# Reading a nanobody's interface with HisH, one variant at a time

The target, imidazole glycerol phosphate synthase subunit HisH from the Terrabacteria group (possibly a single domain of it): MCLAVPAKVVEIKDQLAAVELNGVRRAASLMLLPEAKLGDYVLVHAGFAMQIVEAEEAERIEALRAEMRGAPRTVEHIL

The starting nanobody: QVQLVESGGGLVQAGGSLRLSCAASERGYRIESMGWFRQAPGKEREFVAAIDLDDGSTDYADSVKGRFTISRDNNKNTISLQMNSLKPEDTAVYYCAAIAVAPDDDEFQMSMHWGQGTQVTVSS

Computed backbone of the complex, before any changes:
Amino acid sequence: MCLAVPAKVVEIKDQLAAVELNGVRRAASLMLLPEAKLGDYVLVHAGFAMQIVEAEEAERIEALRAEMRGAPRTVEHIL
Amino acid sequence: QVQLVESGGGLVQAGGSLRLSCAASERGYRIESMGWFRQAPGKEREFVAAIDLDDGSTDYADSVKGRFTISRDNNKNTISLQMNSLKPEDTAVYYCAAIAVAPDDDEFQMSMHWGQGTQVTVSS
């Protein structure tokens, strides 16, 4: 089971966004979410932004992702 | 530059299978994700499937889930789309897409690239 990755939109160029989680930037396509704006928190799956969420929801989703990784507890939230 | 080359399209009877392939060639860029979109005449281009090239996660449109499988090949930046149980509604031009990031020079540069498309026709 794989949850979408929450990230903050920090730059937009045409239909692409630079999104950031824990200081790491990735490119995500906005083709499925053209209404996204700078500063929005979005859920990214397979390189595509799928949904805008509130900051608190993004934090909750990332916490769930960390629990599901099964890694040493000290590494949660680094992804 | 990033260039995408699709192959594997063609004519097939309903219930049949096809396998599409897309190879991305690049210099100085990293491909973060790749995927497939399709467009039938008179319709908007629609998402089919995508794969993250870092962690291997995949996503599918509901209309193809269970019938199509996107996968990475052993070759760098090459993906395939196995299309089973094809229906006339799957008839479209299939486009490969890739999201690329230039890795260097203190500036995050991103771009999206498209192939020229390959025709898939499913006859009843």
């Amino acid at each position: 089971m794989c949850l979408a990755v929450p990230a903050k939109v920090v730059e937009i160029k045409d239909q692409l966004a630079a999104v950031e989680l824990n200081g790491v930037r990735r490119a995500a396509s906005l083709m499925l979410l053209p209404e996204a704006k700078l500063g929005d928190y979005v859920l990214v799956h397979a390189g595509f932004a799928m949904q805008i969420v509130e900051a608190e929801e993004a934090e909750r989703i990332e916490a769930l992702r960390a629990e599901m990784r099964g890694a040493p507890r000290t590494v949660e939230h680094i992804l | 530059q990033v260039q995408l080359v699709e192959s594997g399209g063609g004519l097939v009877q309903a219930g049949g299978s096809l396998r599409l392939s897309c190879a991305a060639s690049e210099r100085g860029y990293r491909i973060e994700s790749m995927g497939w979109f399709r467009q039938a005449p008179g319709k908007e281009r629609e998402f089919v499937a995508a794969i993250d090239l870092d962690d291997g996660s995949t996503d599918y449109a509901d209309s193809v889930k269970g019938r199509f499988t996107i996968s990475r090949d052993n070759n760098k930046n090459t993906i395939s789309l196995q299309m089973n149980s094809l229906k006339p509604e799957d008839t479209a031009v299939y486009y490969c897409a890739a999201i690329a990031v230039a890795p260097d020079d203190d500036e995050f540069q991103m771009s999206m690239h498209w192939g020229q498309g390959t025709q898939v026709t499913v006859s009843s």

The site combines strand residues of the target, including L16, A18, R26, A27 and F48, with loop residues such as M31 and L32. The nanobody's CDR3 lies against the strands, acidic side chains from CDR1 and CDR2 meet target R26, and framework aromatics cover target M31, L32 and F48.

Every structure and binding outcome here comes from computation, with nothing measured. Numbering runs sequentially along each chain, with no antibody scheme. Replacements are always in the nanobody, and each variant is built on and compared with the best design so far.

## CDR3 and CDR2 against the strands

Q: F108 in CDR3 rests on target A18, R25, R26 and A27. What does F108→I do?

A: It is predicted to impair binding, and the variant has no reliable pose. A flat ring probably covers the alanines and arginine stems better than a short, branched side chain can.

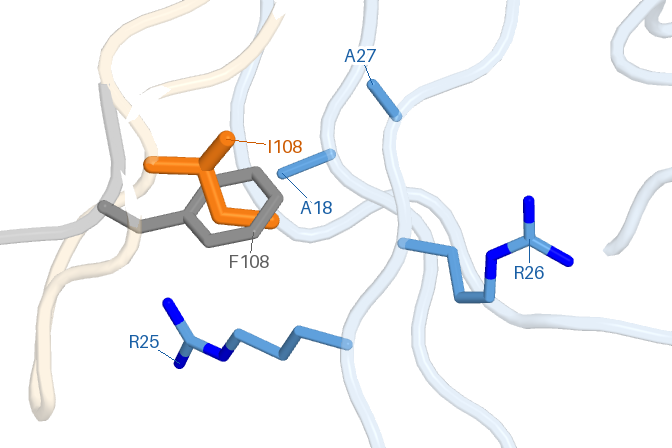
F108→I near target A18, R25, R26 and A27, with the old side chain gray, the new one orange and target residues blue. Throughout, dashed lines are the polar contacts of just the one model drawn; some don't hold up in repeat predictions, and the text doesn't count them.

Q: D52 in CDR2 forms a salt bridge with target R26, which F108 also touches. How does D52→I/F108→L fare?

A: Predicted binding is greatly reduced, and the model cannot place the nanobody with confidence. Removing both a charge partner and an aromatic neighbour of target R26 may explain it, though their shares cannot be separated.

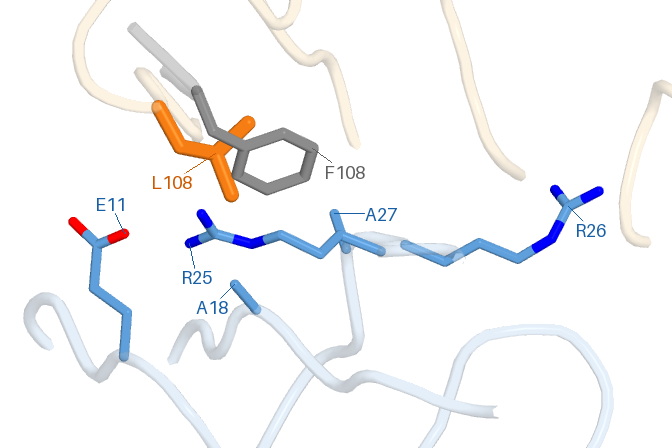
F108→L beside target A18, R25, R26 and A27.

Q: A50 in CDR2 touches target F48. What happens with A50→I/F108→E, which also swaps the ring near target R26 for an acid?

A: This is a much poorer predicted binder, again without a dependable pose. Glutamate could in principle pair with an arginine, but it offers little nonpolar cover, and isoleucine may crowd target F48.

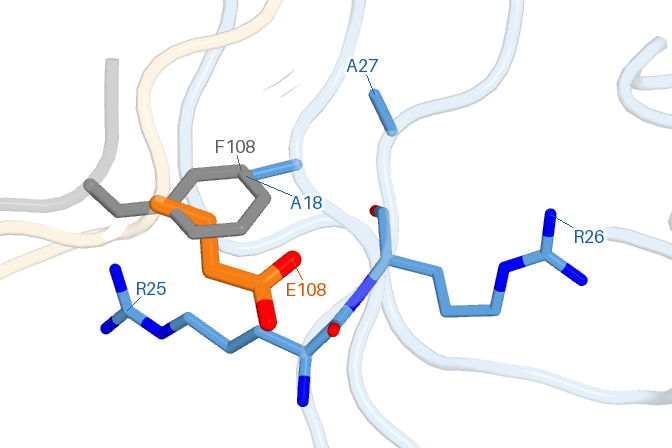
F108→E, laid onto the earlier design's pose, with target A18, R25, R26 and A27.

Q: T58 hydrogen-bonds through its backbone to target H45, and M110 lies across target L16, A17, A18 and A27. What about T58→Q/M110→Y?

A: The pair is predicted to destabilize the complex. With no trustworthy pose to inspect, neither the cause nor the responsible replacement is clear.

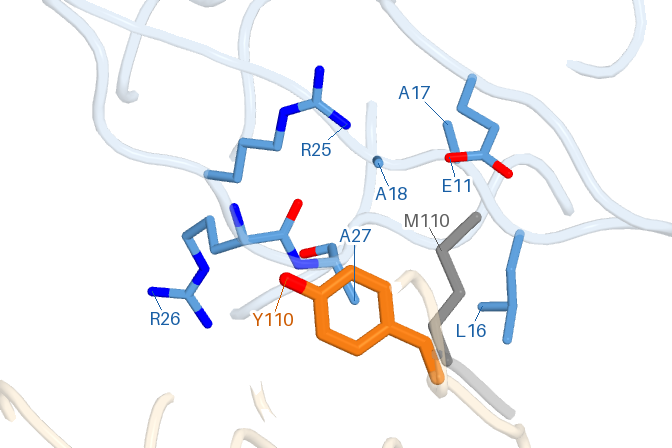
M110→Y among target E11, L16, A17, A18 and A27.

## CDR1 and the target's R26

Q: E32 in CDR1 lies against target R26, forms a salt bridge with it and hydrogen-bonds to the backbone of target A27. I51 only grazes target A46. What comes of E32→D/I51→L?

A: Predicted binding is reduced. D32 keeps only the backbone bond, and L51 makes no lasting contact. The nanobody's D54 also loses target R26, while M112 leaves target S29 and F48. Aspartate may be too short to reach the arginine, although L51 could contribute.

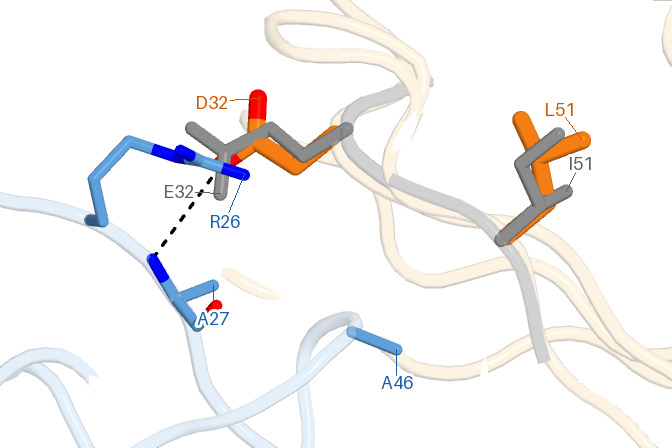
E32→D/I51→L with target R26, A27 and A46.

Q: E32→Q keeps the length of that R26-binding side chain and removes its charge. What is the effect?

A: It is predicted to improve binding, and this becomes the best design so far. Q32 trades the salt bridge for a hydrogen bond to target R26, lies against both R26 and A27, and keeps the backbone bond, while I99 loses touch with target A27. With the nanobody's D52 and D54 already serving the arginine, a neutral amide may fit better than another acid.

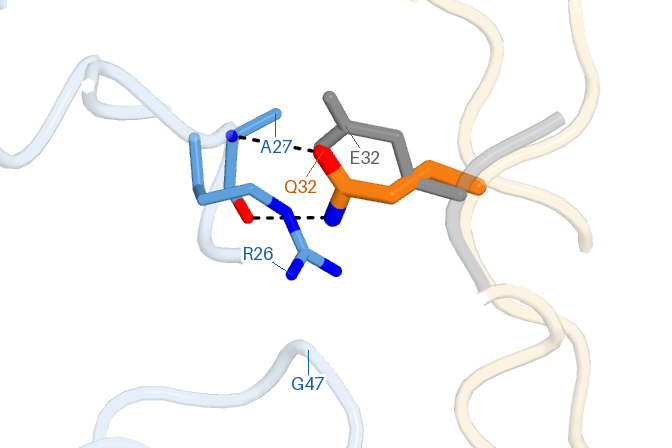
E32→Q next to target R26, A27 and G47.

Q: Y29 has no steady contact with the target, while Q32 engages target R26 and A27. How does Y29→W/Q32→E compare?

A: It is a poorer predicted binder. W29 stays clear of the target. E32 restores its salt bridge and I99 regains target A27, but D54 loses its bridge to target R26. The acids may compete for the arginine, although the starting design accommodates both bridges.

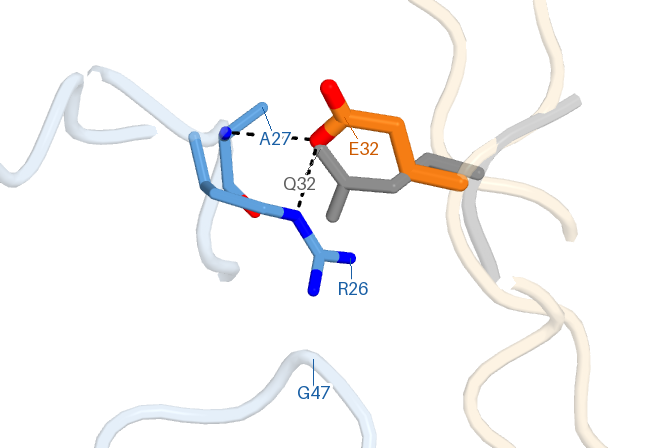
Q32→E with target R26, A27 and G47.

Q: D106 in CDR3 also lacks a steady contact. What does Q32→E/D106→T do, with the same change beside target R26?

A: This combination is predicted to be damaging. T106 gains no partner, and once more E32 pairs with target R26 as D54 lets go. The repeated pattern points toward position 32, though neither variant isolates it.

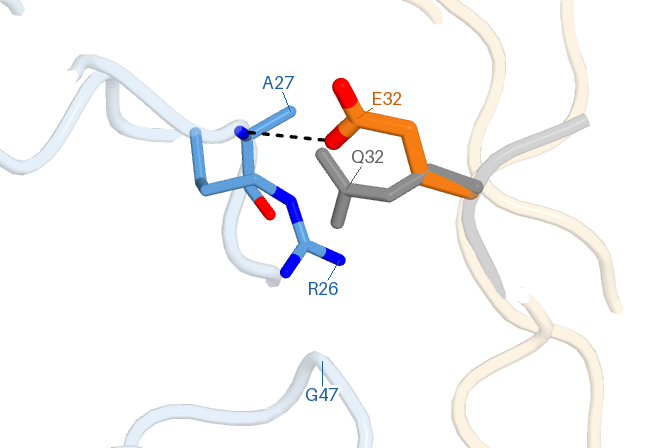
Q32→E alongside target R26, A27 and G47.

## Along CDR3

Q: Neither Y29 in CDR1 nor P103 in CDR3 touches the target consistently. What follows from Y29→W/P103→Y?

A: Predicted binding is improved, and both replacements are carried forward. Y103 hydrogen-bonds to the backbone of target R25, M110 gains contact with target E11, and W29 remains off the interface. The new bond is a plausible reason, but a change in loop shape from either replacement could also matter.

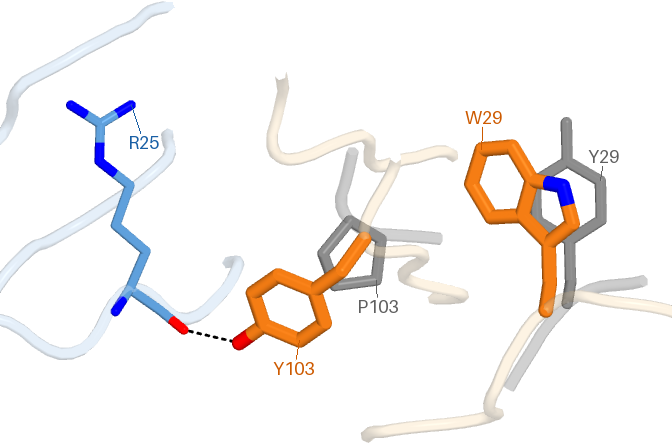
Y29→W/P103→Y, shown with target R25.

Q: M112 nestles against target L16, M31 and F48. How does M112→P turn out?

A: It is predicted to impair binding. P112 reaches only target L16, and elsewhere D59 loses target M50 and I99 loses target G47. Proline probably lacks the reach to span this hydrophobic patch, and it also constrains the backbone.

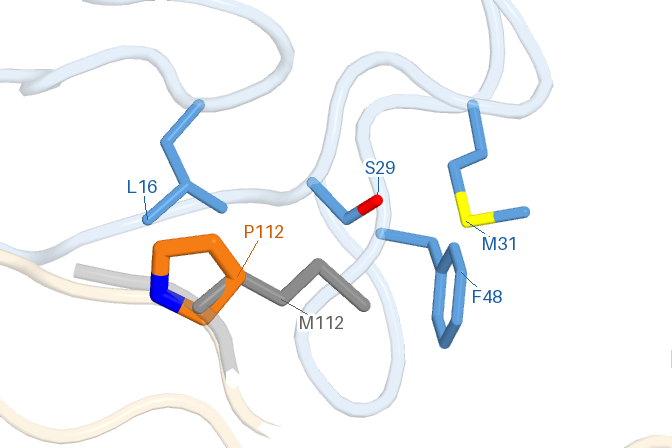
M112→P with target L16, S29, M31 and F48.

Q: M110 now covers target E11, L16, A17, A18 and A27, while S111 brushes target L16. What does M110→Y/S111→D bring?

A: The pair is predicted to be tolerated, with no clear gain, so it is not kept. Y110 preserves methionine's contacts, hydrogen-bonds to target E11, and meets target K13 through packing and a backbone hydrogen bond. D111 remains marginal. Tyrosine can evidently fit here, so the earlier T58→Q/M110→Y result may reflect Q58 or the different background.

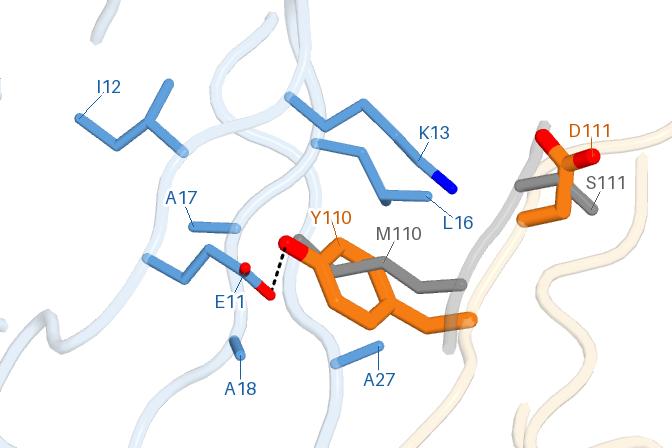
M110→Y/S111→D near target E11, K13, L16, A17, A18 and A27.

Q: A50 sits against target F48, and I99 in CDR3 against target L16 and G47. What is the result of A50→I/I99→E?

A: It is predicted to destabilize the complex severely. I50 adds target A46, and E99 keeps isoleucine's neighbours while bonding to the backbone of target S29. However, F47, D59 and F108 lose target L32, M50 and A27, respectively. A charge in nonpolar surroundings may be costly, and extra bulk at 50 may shift the nanobody.

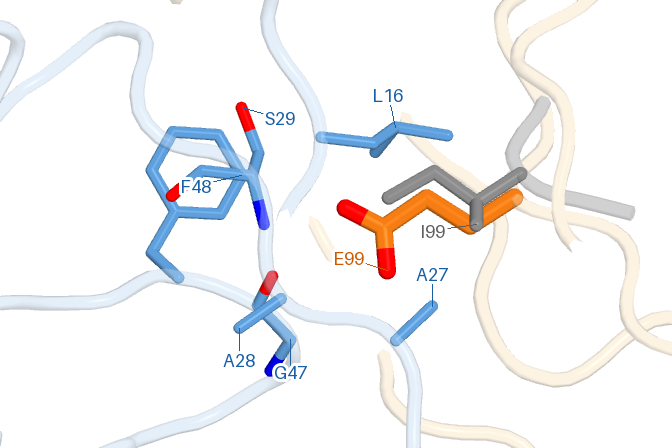
I99→E among target L16, S29, G47 and F48.

## The surfaces around the target's R26 and H45

Q: R30 in CDR1 puts a positive charge close to target R26, and D59 in CDR2 touches target H45 and M50. How does R30→K/D59→T perform?

A: It is a better predicted binder and becomes the best design so far. K30, though still positive, has no steady contact with the target, and T59 keeps only target H45. Less repulsion at the arginine could explain the gain, as could removing an acid from beside a methionine.

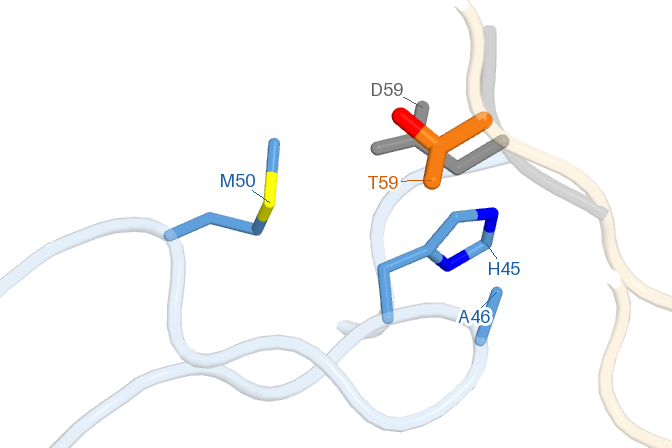
D59→T with target H45, A46 and M50.

Q: Q32 lies on target R26 and A27 and bonds to the A27 backbone, while Q109 has no regular partner. What about Q32→E/Q109→I?

A: Predicted binding is essentially unchanged, and the variant is set aside. E32 forms its salt bridge and I109 stays off the target. I99 trades target L16 for A27 and S29, and V101 gains target A27 as F108 loses it. These shifts may cancel out, so glutamate at 32 need not always bring a net cost.

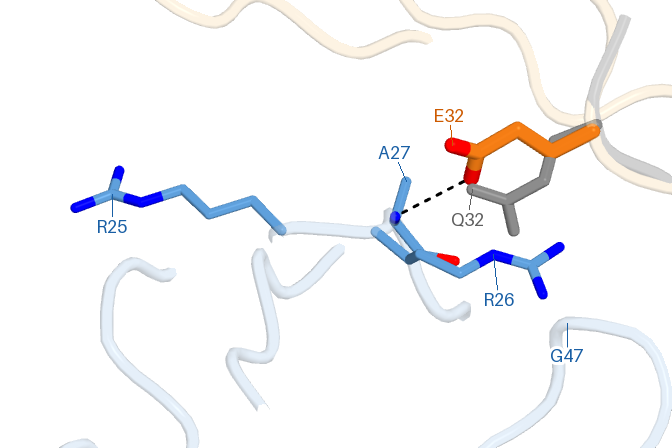
Q32→E near target R25, R26, A27 and G47.

Q: I99 contacts target L16 and G47, and S111 skims target L16. What happens with I99→L/S111→R?

A: The pair is predicted to be damaging. L99 keeps target L16 but trades G47 for A27 and A28, while R111 adds little. T59 slides from target H45 to A46, M110 loses target E11, and M112 loses target M31. Leucine's different branching may unsettle the neighbouring packing, though R111 cannot be excluded.

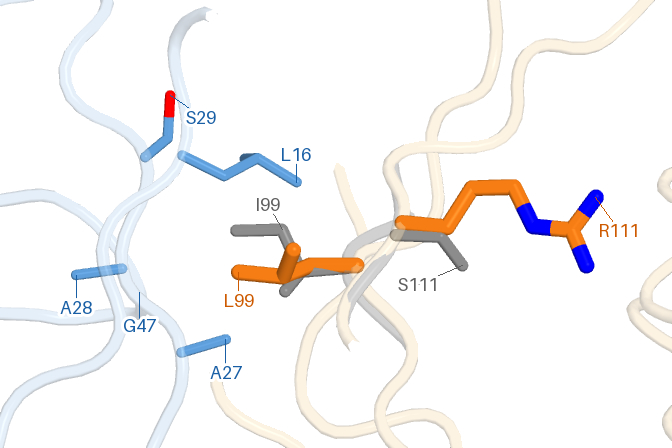
I99→L/S111→R with target L16, A27, A28 and G47.

Q: S57 in CDR2 is only faintly in touch with target M1 and A46, while I99 meets target L16 and G47. What does S57→Y/I99→W do?

A: Predicted binding is sharply reduced. Y57 reaches target C2 and H45, and W99 spreads over target L16, A28, S29 and F48, bonding to the G47 backbone. D52 and T59 gain target A46, but F108 loses target A27. The added contacts do not explain the drop, though the large rings may force a less favorable fit.

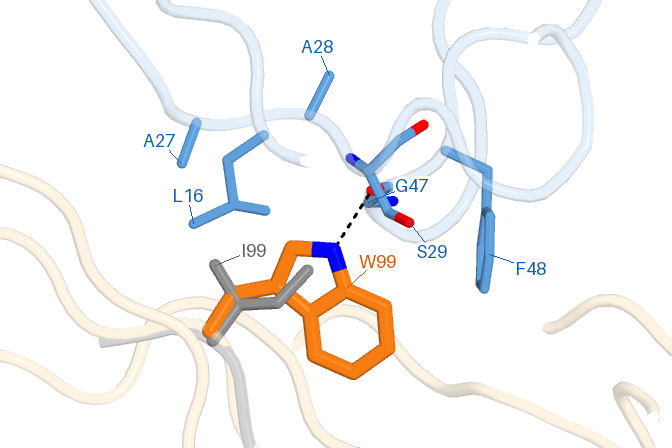
I99→W among target L16, A28, S29, G47 and F48.

Q: Q32 holds target R26 and A27, and M110 stretches over target E11, L16 to A18, and A27. How does Q32→E/M110→P fare?

A: It is a poorer predicted binder. E32 makes its salt bridge, P110 retains only target L16 and A27, and I99 moves from target L16 to S29 and F48. Since Q32→E is tolerated alongside Q109→I in this background, proline's reduced coverage is the likelier cause.

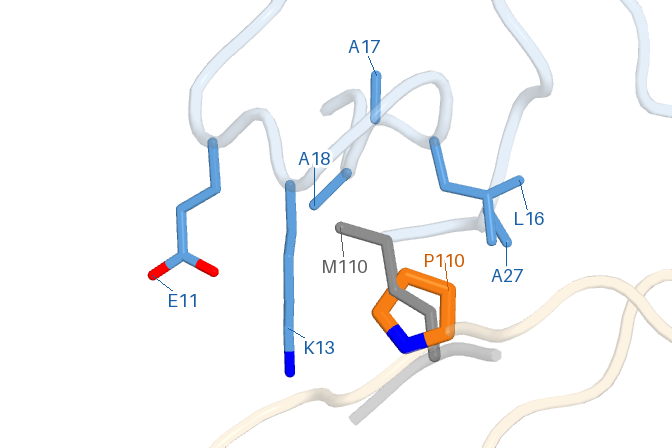
M110→P with target E11, L16, A17, A18 and A27.

Q: I51 lightly brushes target A46, and D52 pairs with target R26. What is the outcome of I51→F/D52→N?

A: It is predicted to impair binding greatly. F51 stays peripheral, the salt bridge disappears, and N52 and T59 settle against target A46. Asparagine is close to aspartate in shape, which suggests that the charge matters, although F51 could also disturb the nanobody's fold.

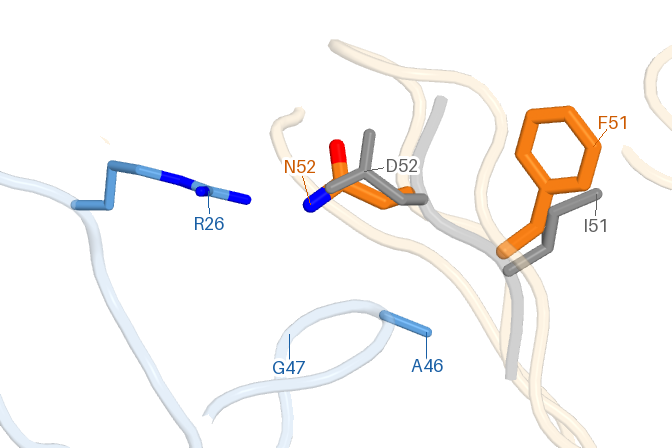
I51→F/D52→N with target R26, A46 and G47.

## What this target wants

The best design overall carries Y29→W/R30→K/E32→Q/D59→T/P103→Y. It is a far better predicted binder than the start, and its interface is modelled with confidence.

Its sequence: QVQLVESGGGLVQAGGSLRLSCAASERGWKIQSMGWFRQAPGKEREFVAAIDLDDGSTTYADSVKGRFTISRDNNKNTISLQMNSLKPEDTAVYYCAAIAVAYDDDEFQMSMHWGQGTQVTVSS

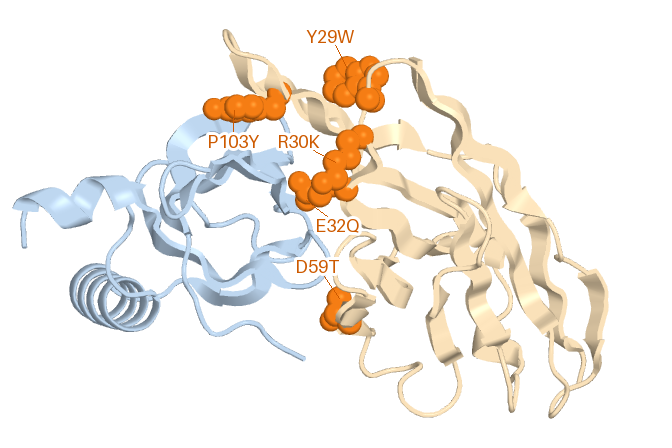
The whole final complex, with the target pale blue, the nanobody pale orange and side chains that differ from the start as orange spheres.

Around target R26, the predictions favor a division of labour in the nanobody: an acid at 52, an aromatic ring at 108, and a neutral glutamine at 32 that also bonds to the backbone of target A27. Glutamine has the cleanest evidence, having helped as a lone replacement. W29, K30, T59 and Y103 arrive in pairs, and Y103's hydrogen bond is not among the final model's main contacts.

Across target L16, A18, M31 and F48, the predictions favor well-fitted hydrophobic side chains: isoleucine at 99, methionine at 112, and methionine or possibly tyrosine at 110. A small residue appears to suit 50, and framework F37, F47 and W114, never varied here, complete the cover.

The changes to avoid, mostly judged from paired replacements, are losing the charge at 52 or the ring at 108, shortening 32, putting proline at 110 or 112, enlarging 50, and adding charge or bulk at 99. In these predictions, extra contacts alone do not make a better design.